# Mutating a minibinder against a ribosomal subunit interface protein

The target is a ribosomal subunit interface protein from Candidatus Falkowbacteria, possibly a single domain of it. The binding site spans a positively charged helix, the neighbouring strands and nearby loops.

Target sequence: MNIQIKSENLTLTPEIKAYAKEKVNALEKYLSDTQVIDCKVKLALVTNHHQKGDICECKLVLSLPKETLVVMKAEKDIFKAIDKVKDHMARSIEKYKEMR

Starting binder, 94 residues: MSDEEERKRDRLEDIADEEEDEFQDIVQDFNAQNPETEKEVDKELRSQQIFFLRLMDEMAENPENYERYRREMGEFHRRSLRRLRRLIRRLRRR

Here is the predicted structure of the unmutated complex.
């Protein structure tokens, strides 16, 4: 799967990049019969005026035939945000397959 | 942290995850049909998730208020859903 990863206000270390690729590539098993048109990941730090500490955000946009799936999760830890996005996207892919 | 407090924190986090997923599903369905307004609905999604993170921080500091936080989380979720549906209706008119 060709994965485009970009960041906003967050240093995209090799460790973060590799983790995101690993988790998103794990979705391929749900997509074995489905063409992936595009796969984009955005990793960001978000300013929050009402809470101490940085908020990390992961957004995954998965373009499939007839439908684009989008998941965004915010957490205090970028690795946890990536995990939650992958888990939710897996459920979204299963739903997509059932509706087609 | 006592075993009871840990179980309550885990339960509150599970509830938050379920409510976030419901909100996410609505946003996902709208964004699939309306990509040019994605930033507007993402703002609402982010706001909801940040609110839940704040409640989890408060729970960690004040575990005796668990029932209040559980109630506040549900009330915020319902208000956020109404606000999101109103925003979606407004965006479809453009």
């Amino acid at each position: 799967m060709n994965i485009q990863i970009k960041s906003e206000n967050l240093t995209l270390t090799p460790e973060i990049k590799a983790y995101a690729k690993e988790k998103v590539n794990a979705l391929e098993k749900y997509l074995s019969d489905t063409q992936v048109i595009d796969c984009k990941v955005k990793l960001a730090l978000v300013t929050n005026h009402h809470q101490k500490g940085d908020i990390c955000e992961c957004k995954l946009v998965l373009s499939l035939p007839k439908e684009t799936l989008v998941v965004m999760k915010a957490e205090k830890d970028i690795f946890k945000a990536i995990d939650k996005v992958k888990d939710h996207m897996a459920r979204s892919i299963e739903k997509y397959k059932e509706m087609r | 942290m006592s075993d009871e407090e840990e179980r309550k924190r885990d339960r509150l986090e599970d509830i938050a995850d379920e409510e976030e997923d419901e909100f996410q599903d609505i946003v996902q369905d709208f964004n699939a049909q309306n990509p040019e307004t994605e930033k507007e609905v993402d703002k609402e999604l982010r706001s909801q998730q940040i609110f839940f993170l704040r409640l989890m921080d408060e729970m960690a500091e004040n575990p005796e208020n668990y029932e209040r936080y559980r109630r506040e989380m549900g009330e915020f979720h319902r208000r956020s859903l109404r606000r999101l549906r109103r925003l979606i209706r407004r965006l479809r008119r453009r």

The binder's first helix runs along the target's helix and a strand edge, while its second lies across the strands. Every structure and binding outcome here is predicted by computer, not measured in an assay.

Each trial mutates the best binder so far, called the reference, and is compared with it. Residues belong to the binder unless assigned to the target. Since mutations come in groups, a result can rarely be traced to one of them.

## Trial 1: glutamine 24 to valine, aspartate 42 to isoleucine, glutamine 49 to tryptophan

Against the reference, this variant loses heavily on predicted affinity. Both glutamines originally hydrogen-bond to the target's strand backbone, and Asp42 forms a salt bridge with target Lys59. The hydrophobic replacements are ill suited to those roles, though the variant cannot be placed reliably enough to read its contacts.

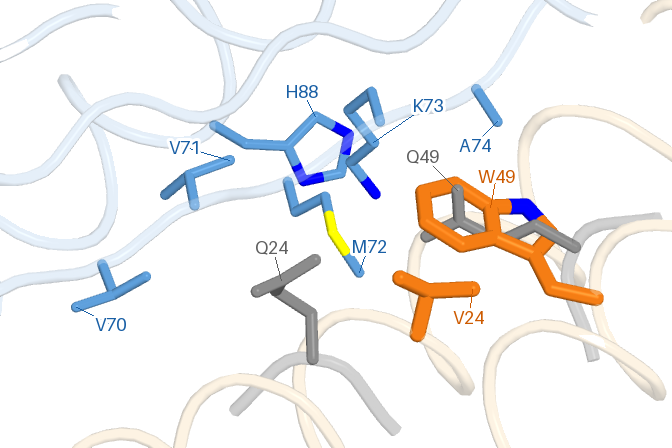
Glutamine 49 to tryptophan and glutamine 24 to valine near target Val71, Met72 and Ala74, with old side chains gray, new ones orange and target residues blue. Throughout, dashed lines are the polar contacts of just the one model drawn; some don't hold up in repeat predictions, and the text doesn't count them.

## Trial 2: glutamine 49 to aspartate, leucine 53 to phenylalanine

With these mutations, predicted binding appears diminished. Asp49 gains a salt bridge to target Lys73 but gives up the hydrogen bond to target Met72's backbone. Phe53 touches more of the strand surface than leucine, yet the first helix loses salt bridges, which may outweigh that gain.

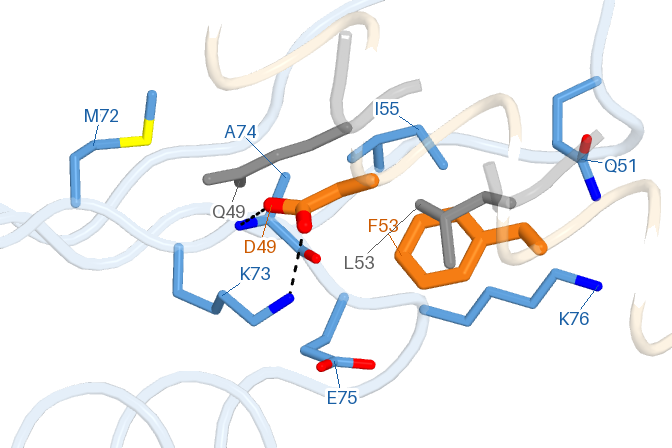
Leucine 53 to phenylalanine and glutamine 49 to aspartate near target Ile55, Lys73 and Ala74.

## Trial 3: glutamate 20 to lysine, glutamine 28 to aspartate, glutamine 49 to glutamate

Computed binding deteriorates versus the reference. Lys20 replaces a salt bridge to target Lys84 with likely repulsion from that residue and target Lys73. Asp28 no longer rests on target Leu69, and Glu49 trades its backbone hydrogen bonds for a salt bridge to target Lys73.

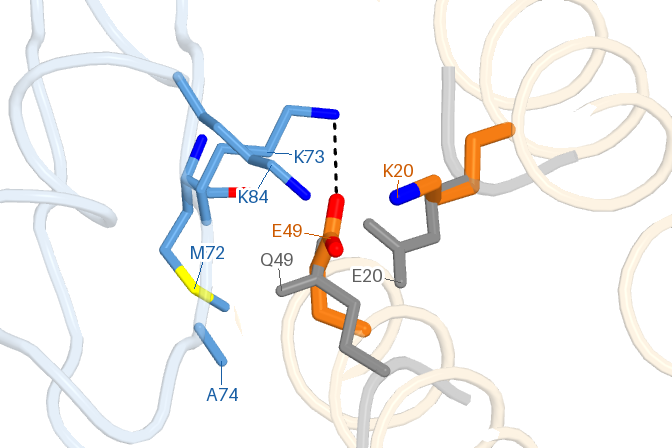
Glutamine 49 to glutamate and glutamate 20 to lysine near target Lys73 and Lys84.

## Trial 4: glutamine 24 to methionine, leucine 53 to glutamate

What follows for predicted binding is impairment. Met24 still lies against target Val71 and His88 but lacks glutamine's hydrogen bond to the strand backbone. Glu53 abandons leucine's hydrophobic contact with target Ile55 and puts a negative charge beside target Glu75, probably an unfavorable exchange.

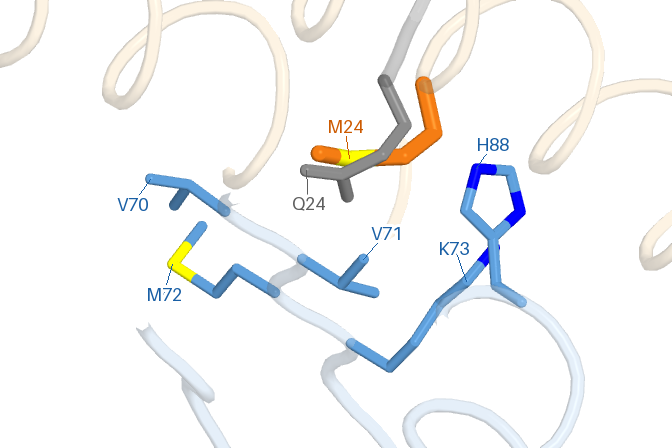
Glutamine 24 to methionine near target Val71, Met72 and His88.

## Trial 5: glutamate 13 to tryptophan, leucine 45 to tyrosine

Per the model, this pair probably impairs recognition severely. Trp13 leans on target Glu75 but forfeits the salt bridge to target Lys80. Tyr45 keeps leucine's contact with target Met72 and hydrogen-bonds to the backbone of target Lys73. Meanwhile Glu20, Asp25 and Gln49 lose polar contacts, suggesting that the added bulk disturbs the fit.

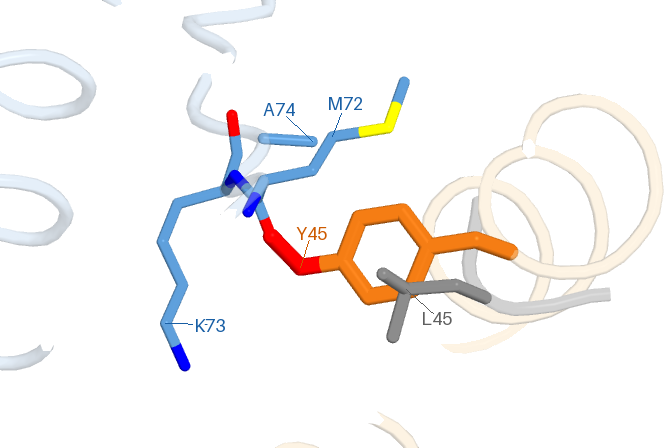
Leucine 45 to tyrosine near target Met72, Lys73 and Ala74.

## Trial 6: aspartate 17 to glutamine, glutamine 24 to glycine, glutamate 38 to lysine

This variant loses to the reference on predicted affinity. None of the new residues holds a lasting contact. The salt bridges from position 17 to target Lys84 and from 38 to target Lys59 vanish, and Gly24 has no side chain to reach the strand.

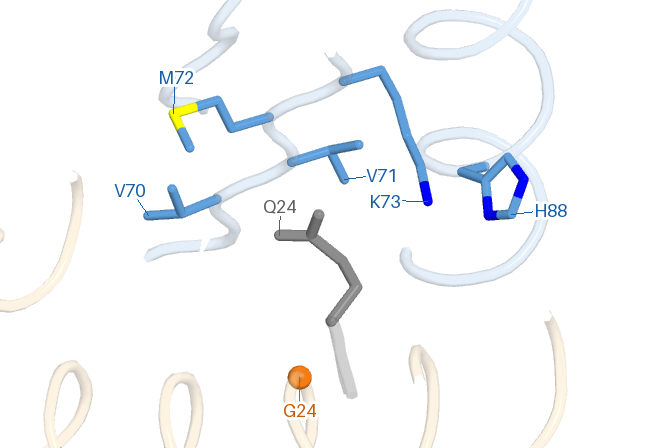
Glutamine 24 to glycine near target Val71, Met72 and His88.

## Trial 7: glutamine 33 to arginine, isoleucine 50 to tyrosine, arginine 54 to glutamate

With these mutations, predicted binding appears enhanced. Where Ile50 touched target Asn48, Tyr50 lays its ring against target Ile55 and Ala74 and hydrogen-bonds to target Glu57. That combination plausibly explains the gain, since position 33 stays clear of the target and 54 only grazes it. The variant becomes the reference.

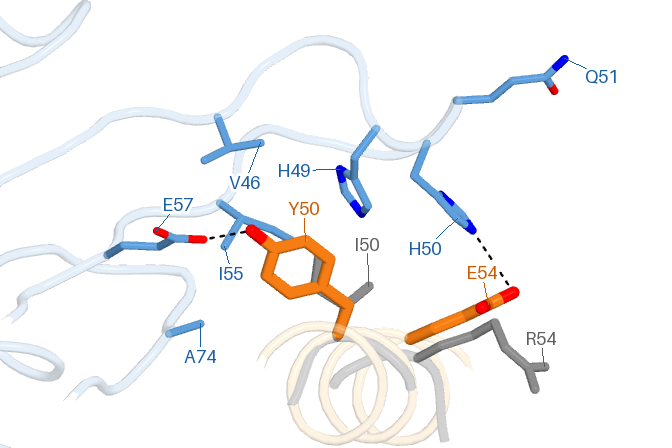
Isoleucine 50 to tyrosine and arginine 54 to glutamate near target His50, Ile55, Glu57 and Ala74.

## Trial 8: aspartate 21 to threonine, aspartate 25 to serine, arginine 46 to valine

Computed binding deteriorates sharply. Asp21 bridged target Lys73 and Arg91, and both aspartates hydrogen-bonded to target His88. Thr21 and Ser25 manage only hydrogen bonds to target Arg91 and Lys95, respectively. Val46 still touches target Met72 but cannot pair with target Glu57. Charge complementarity appears to suffer on both helices.

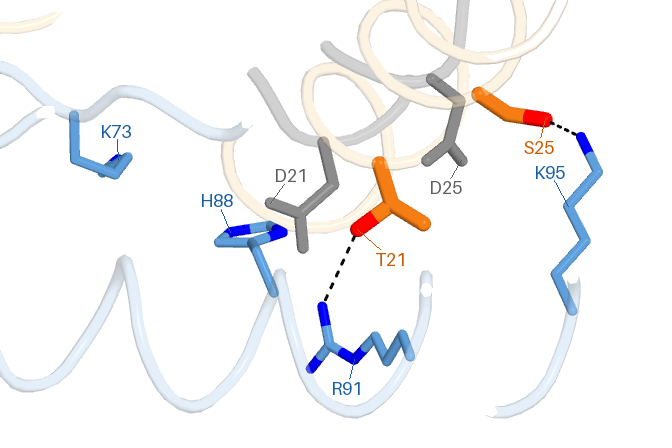
Aspartate 21 to threonine and aspartate 25 to serine near target His88, Arg91 and Lys95.

## Trial 9: aspartate 17 to tyrosine, glutamine 28 to methionine, aspartate 57 to tyrosine

The predicted result is impaired binding. The tyrosines find new hydrogen bonds and packing but surrender salt bridges to target Lys84 and Lys76. Met28 stays against target Leu69 while losing the hydrogen bond to target Val70's backbone. The new contacts seem not to repay these losses.

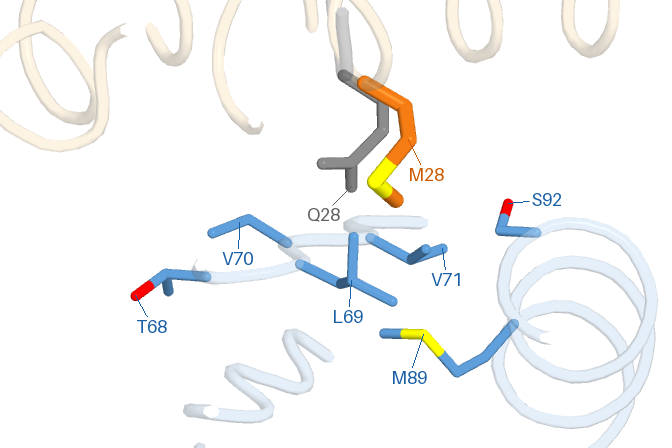
Glutamine 28 to methionine near target Leu69, Val70 and Ser92.

## Trial 10: glutamate 13 to methionine, glutamate 38 to isoleucine, leucine 53 to glycine

The model suggests that recognition is greatly impaired, and it yields no dependable arrangement of the complex. The mutations remove the partners of target Lys80 and Lys59, along with the leucine covering target Ile55 and Ala74. Glycine may also destabilize the second helix.

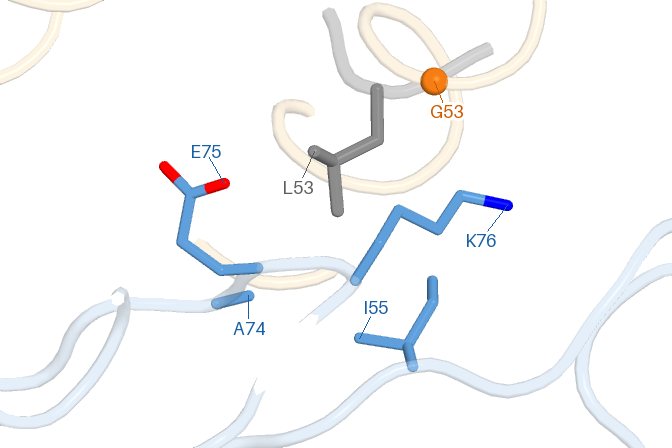
Leucine 53 to glycine, with the variant overlaid on the reference's pose, near target Ile55, Ala74 and Glu75.

## Trial 11: glutamate 20 to methionine, glutamate 38 to histidine, glutamate 54 to isoleucine

Against the reference, this variant loses by a wide margin on predicted affinity. Met20 drops the salt bridge to target Lys84, His38 offers target Lys59 only a hydrogen bond, and Ile54 settles against target His50. Removing three acids may weaken attraction to this basic site, but the contacts do not fully explain so large a fall.

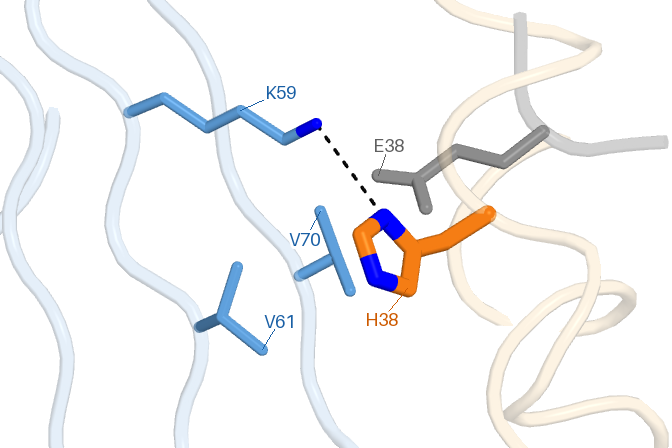
Glutamate 38 to histidine near target Lys59 and Val70.

## Trial 12: alanine 32 to arginine, aspartate 42 to glutamate, tyrosine 50 to leucine

With these mutations, predicted binding appears essentially unaffected. Arg32 adds a salt bridge to target Glu67, which alanine merely touched, and Glu42 preserves the pairing with target Lys59. Leu50 retains target Ile55 but loses target Ala74 and Glu57. Gains and losses may cancel, and the reference stays.

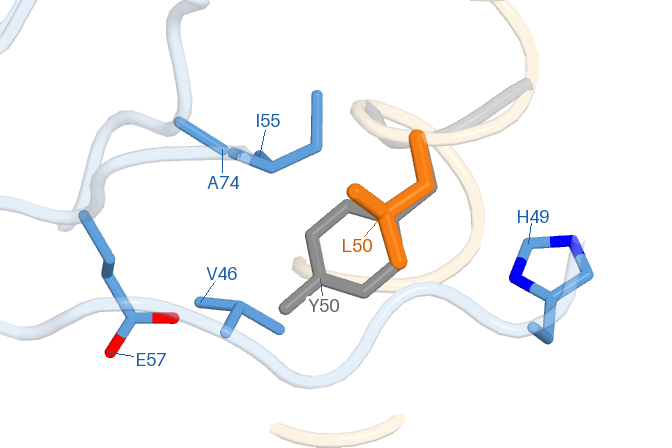
Tyrosine 50 to leucine near target Ile55, Glu57 and Ala74.

## Trial 13: alanine 32 to arginine, aspartate 42 to glutamate

Computed binding improves, making this the reference. Arg32 again pairs with target Glu67, and the longer Glu42 lies along target Lys59 while keeping the salt bridge. This variant differs from the previous one only at position 50, so tyrosine is predicted to beat leucine there, probably through broader packing and its hydroxyl.

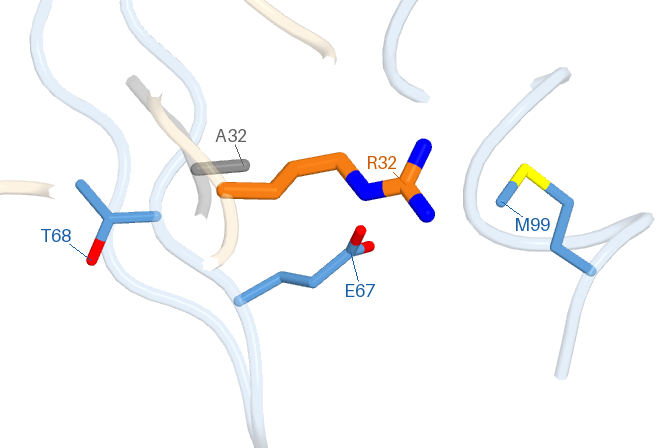
Alanine 32 to arginine near target Glu67, Thr68 and Met99.

## Trial 14: arginine 32 to histidine, glutamate 42 to serine, phenylalanine 51 to histidine

What follows is an expected weakening of binding. His32 only brushes target Glu67, and Ser42 reduces the salt bridge with target Lys59 to a hydrogen bond. Both positions seem to benefit from reach and charge. Position 51, already marginal, makes no consistent contact.

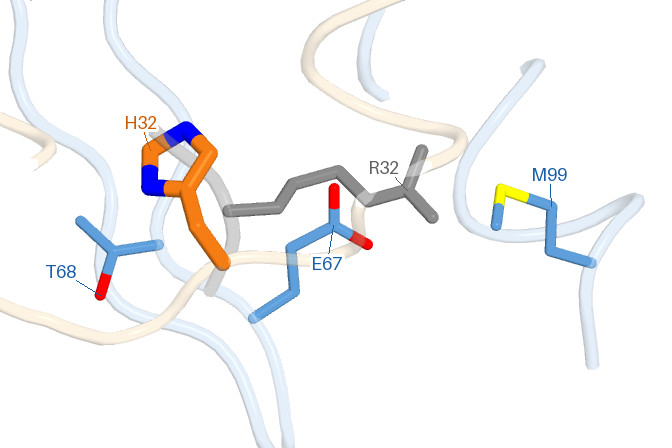
Arginine 32 to histidine near target Glu67 and Thr68.

## Trial 15: glutamine 24 to asparagine, glutamine 49 to leucine, arginine 79 to glutamate

Per the model, these mutations probably impair recognition. The shorter Asn24 keeps the backbone hydrogen bond but no longer reaches target Val71. Leu49 exchanges its hydrogen bonds for packing along target Met72, Lys73 and Ala74. Position 79, in the third helix, remains outside the interface.

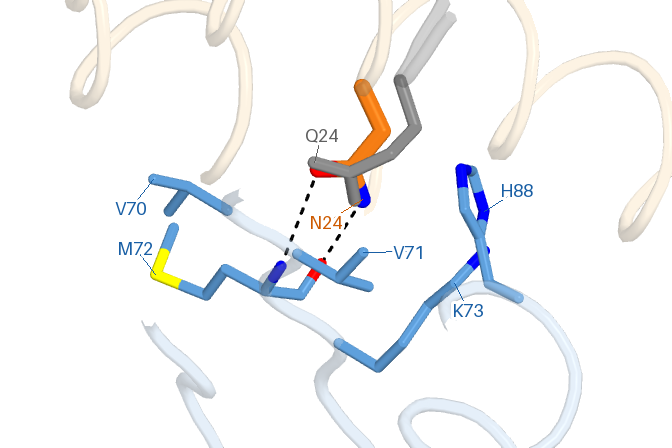
Glutamine 24 to asparagine near target Val71, Met72 and His88.

## Trial 16: glutamate 38 to aspartate, leucine 45 to valine, tyrosine 50 to leucine

This variant trails the reference in predicted affinity. Asp38 falls short of target Lys59, while Val45 still touches target Met72. Leu50 again loses target Ala74 and the hydrogen bond to target Glu57, consistent with its earlier cost.

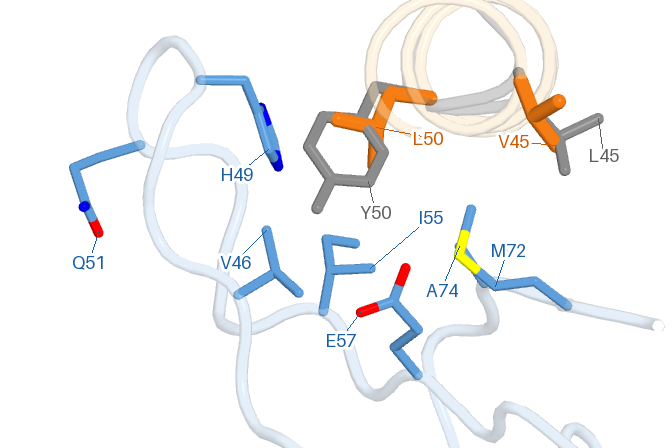
Tyrosine 50 to leucine and leucine 45 to valine near target Ile55, Glu57 and Met72.

## Trial 17: aspartate 25 to glutamine, arginine 32 to glutamine, glutamine 49 to tryptophan

With these mutations, predicted binding appears greatly diminished. Gln25 switches from target His88 to Lys95, Gln32 lets go of target Glu67, and Trp49 touches only target Ala74, without the backbone hydrogen bonds. The binder also shifts position, perhaps because tryptophan is too bulky for this spot.

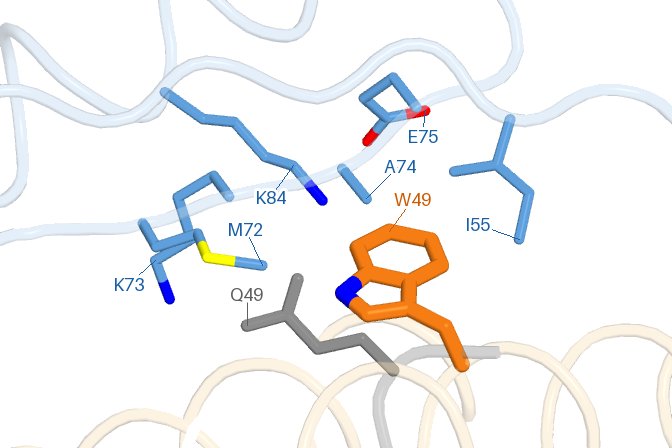
Glutamine 49 to tryptophan near target Met72, Lys73 and Ala74.

## Trial 18: glutamate 13 to asparagine, leucine 53 to isoleucine, glutamate 54 to arginine

Computed binding holds about steady, so the reference stays. Asn13 loses salt bridges to target Lys80 and Lys84 but escapes the like charge of target Glu75, and Glu20 picks up the pairing with target Lys84. Ile53 preserves leucine's packing, while Arg54 moves closer to target Gln51.

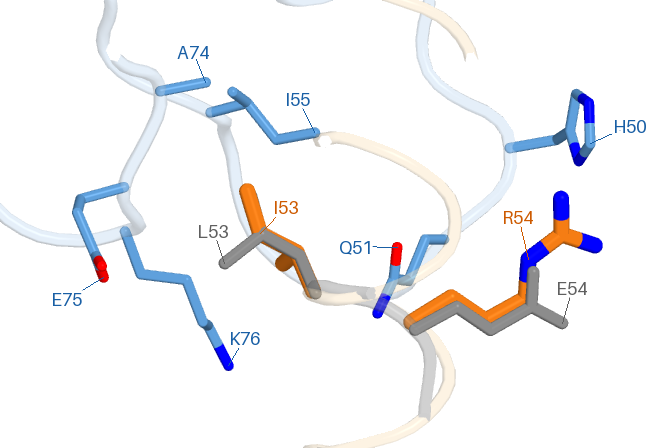
Leucine 53 to isoleucine and glutamate 54 to arginine near target Gln51, Ile55 and Ala74.

## Trial 19: glutamate 20 to glycine, glutamine 49 to leucine, phenylalanine 76 to lysine

What follows for predicted binding is enhancement. Gly20 removes an acid that, in this reference, sits near target Glu75 without a salt bridge, possibly easing repulsion. Leu49 again trades hydrogen bonds for packing on target Met72, Lys73 and Ala74. Its presence in the unsuccessful trial 15 suggests that the accompanying mutations matter. Binder position 76 stays away from the target. The variant becomes the reference.

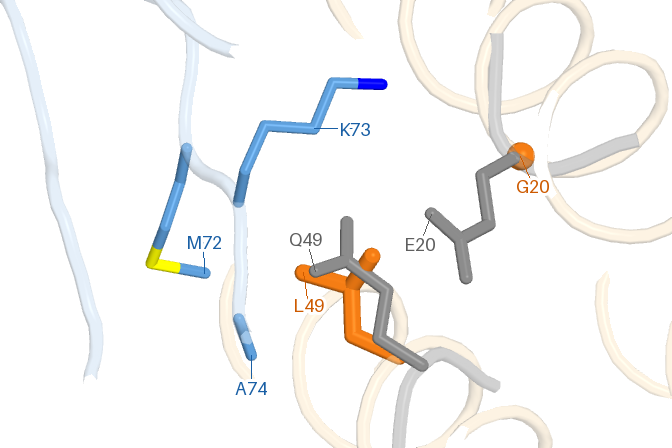
Glutamine 49 to leucine and glutamate 20 to glycine near target Met72, Lys73 and Ala74.

## What this target wants from a binder

The best design combines the mutations of trials 7, 13 and 19. It has a confidently modelled interface and is predicted to bind far better than the start.

Final binder: MSDEEERKRDRLEDIADEEGDEFQDIVQDFNRRNPETEKEVEKELRSQLYFFLELMDEMAENPENYERYRREMGEKHRRSLRRLRRLIRRLRRR

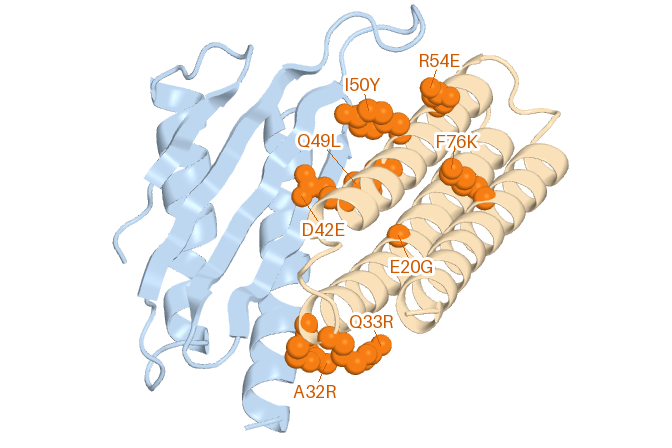
The whole final complex, with the target pale blue, the binder pale orange and side chains that differ from the start as orange spheres.

On the first helix, the predictions favor acids facing the target's positive charges: Asp17 at Lys84, Asp21 at Lys73 and Arg91, and Asp25 at His88 and Lys95. Glu13 pairs with target Lys80 but seems more dispensable, and position 20 needs no acid in the final design. Glutamines at 24 and 28 combine packing with hydrogen bonds to the target's strand backbone, and Arg32 reaches target Glu67.

On the second helix, they favor a hydrophobic centre, with leucines at 45, 49 and 53 covering target Met72, Ala74 and Ile55. Glutamine also serves at 49, as does isoleucine at 53. The best-isolated preference is tyrosine over leucine at 50, where it packs and hydrogen-bonds to target Glu57. Around this centre, Glu42, Arg46, Asp57 and Glu58 pair with the target's Lys59, Glu57, Lys76 and Lys52, respectively.

With the caution that these mutations were tried in groups, the predictions argue against replacing Gln24, stripping several salt bridges at once, placing lysine at 20, crowding 45 or 49 with large aromatic rings, and putting glutamate or glycine at 53.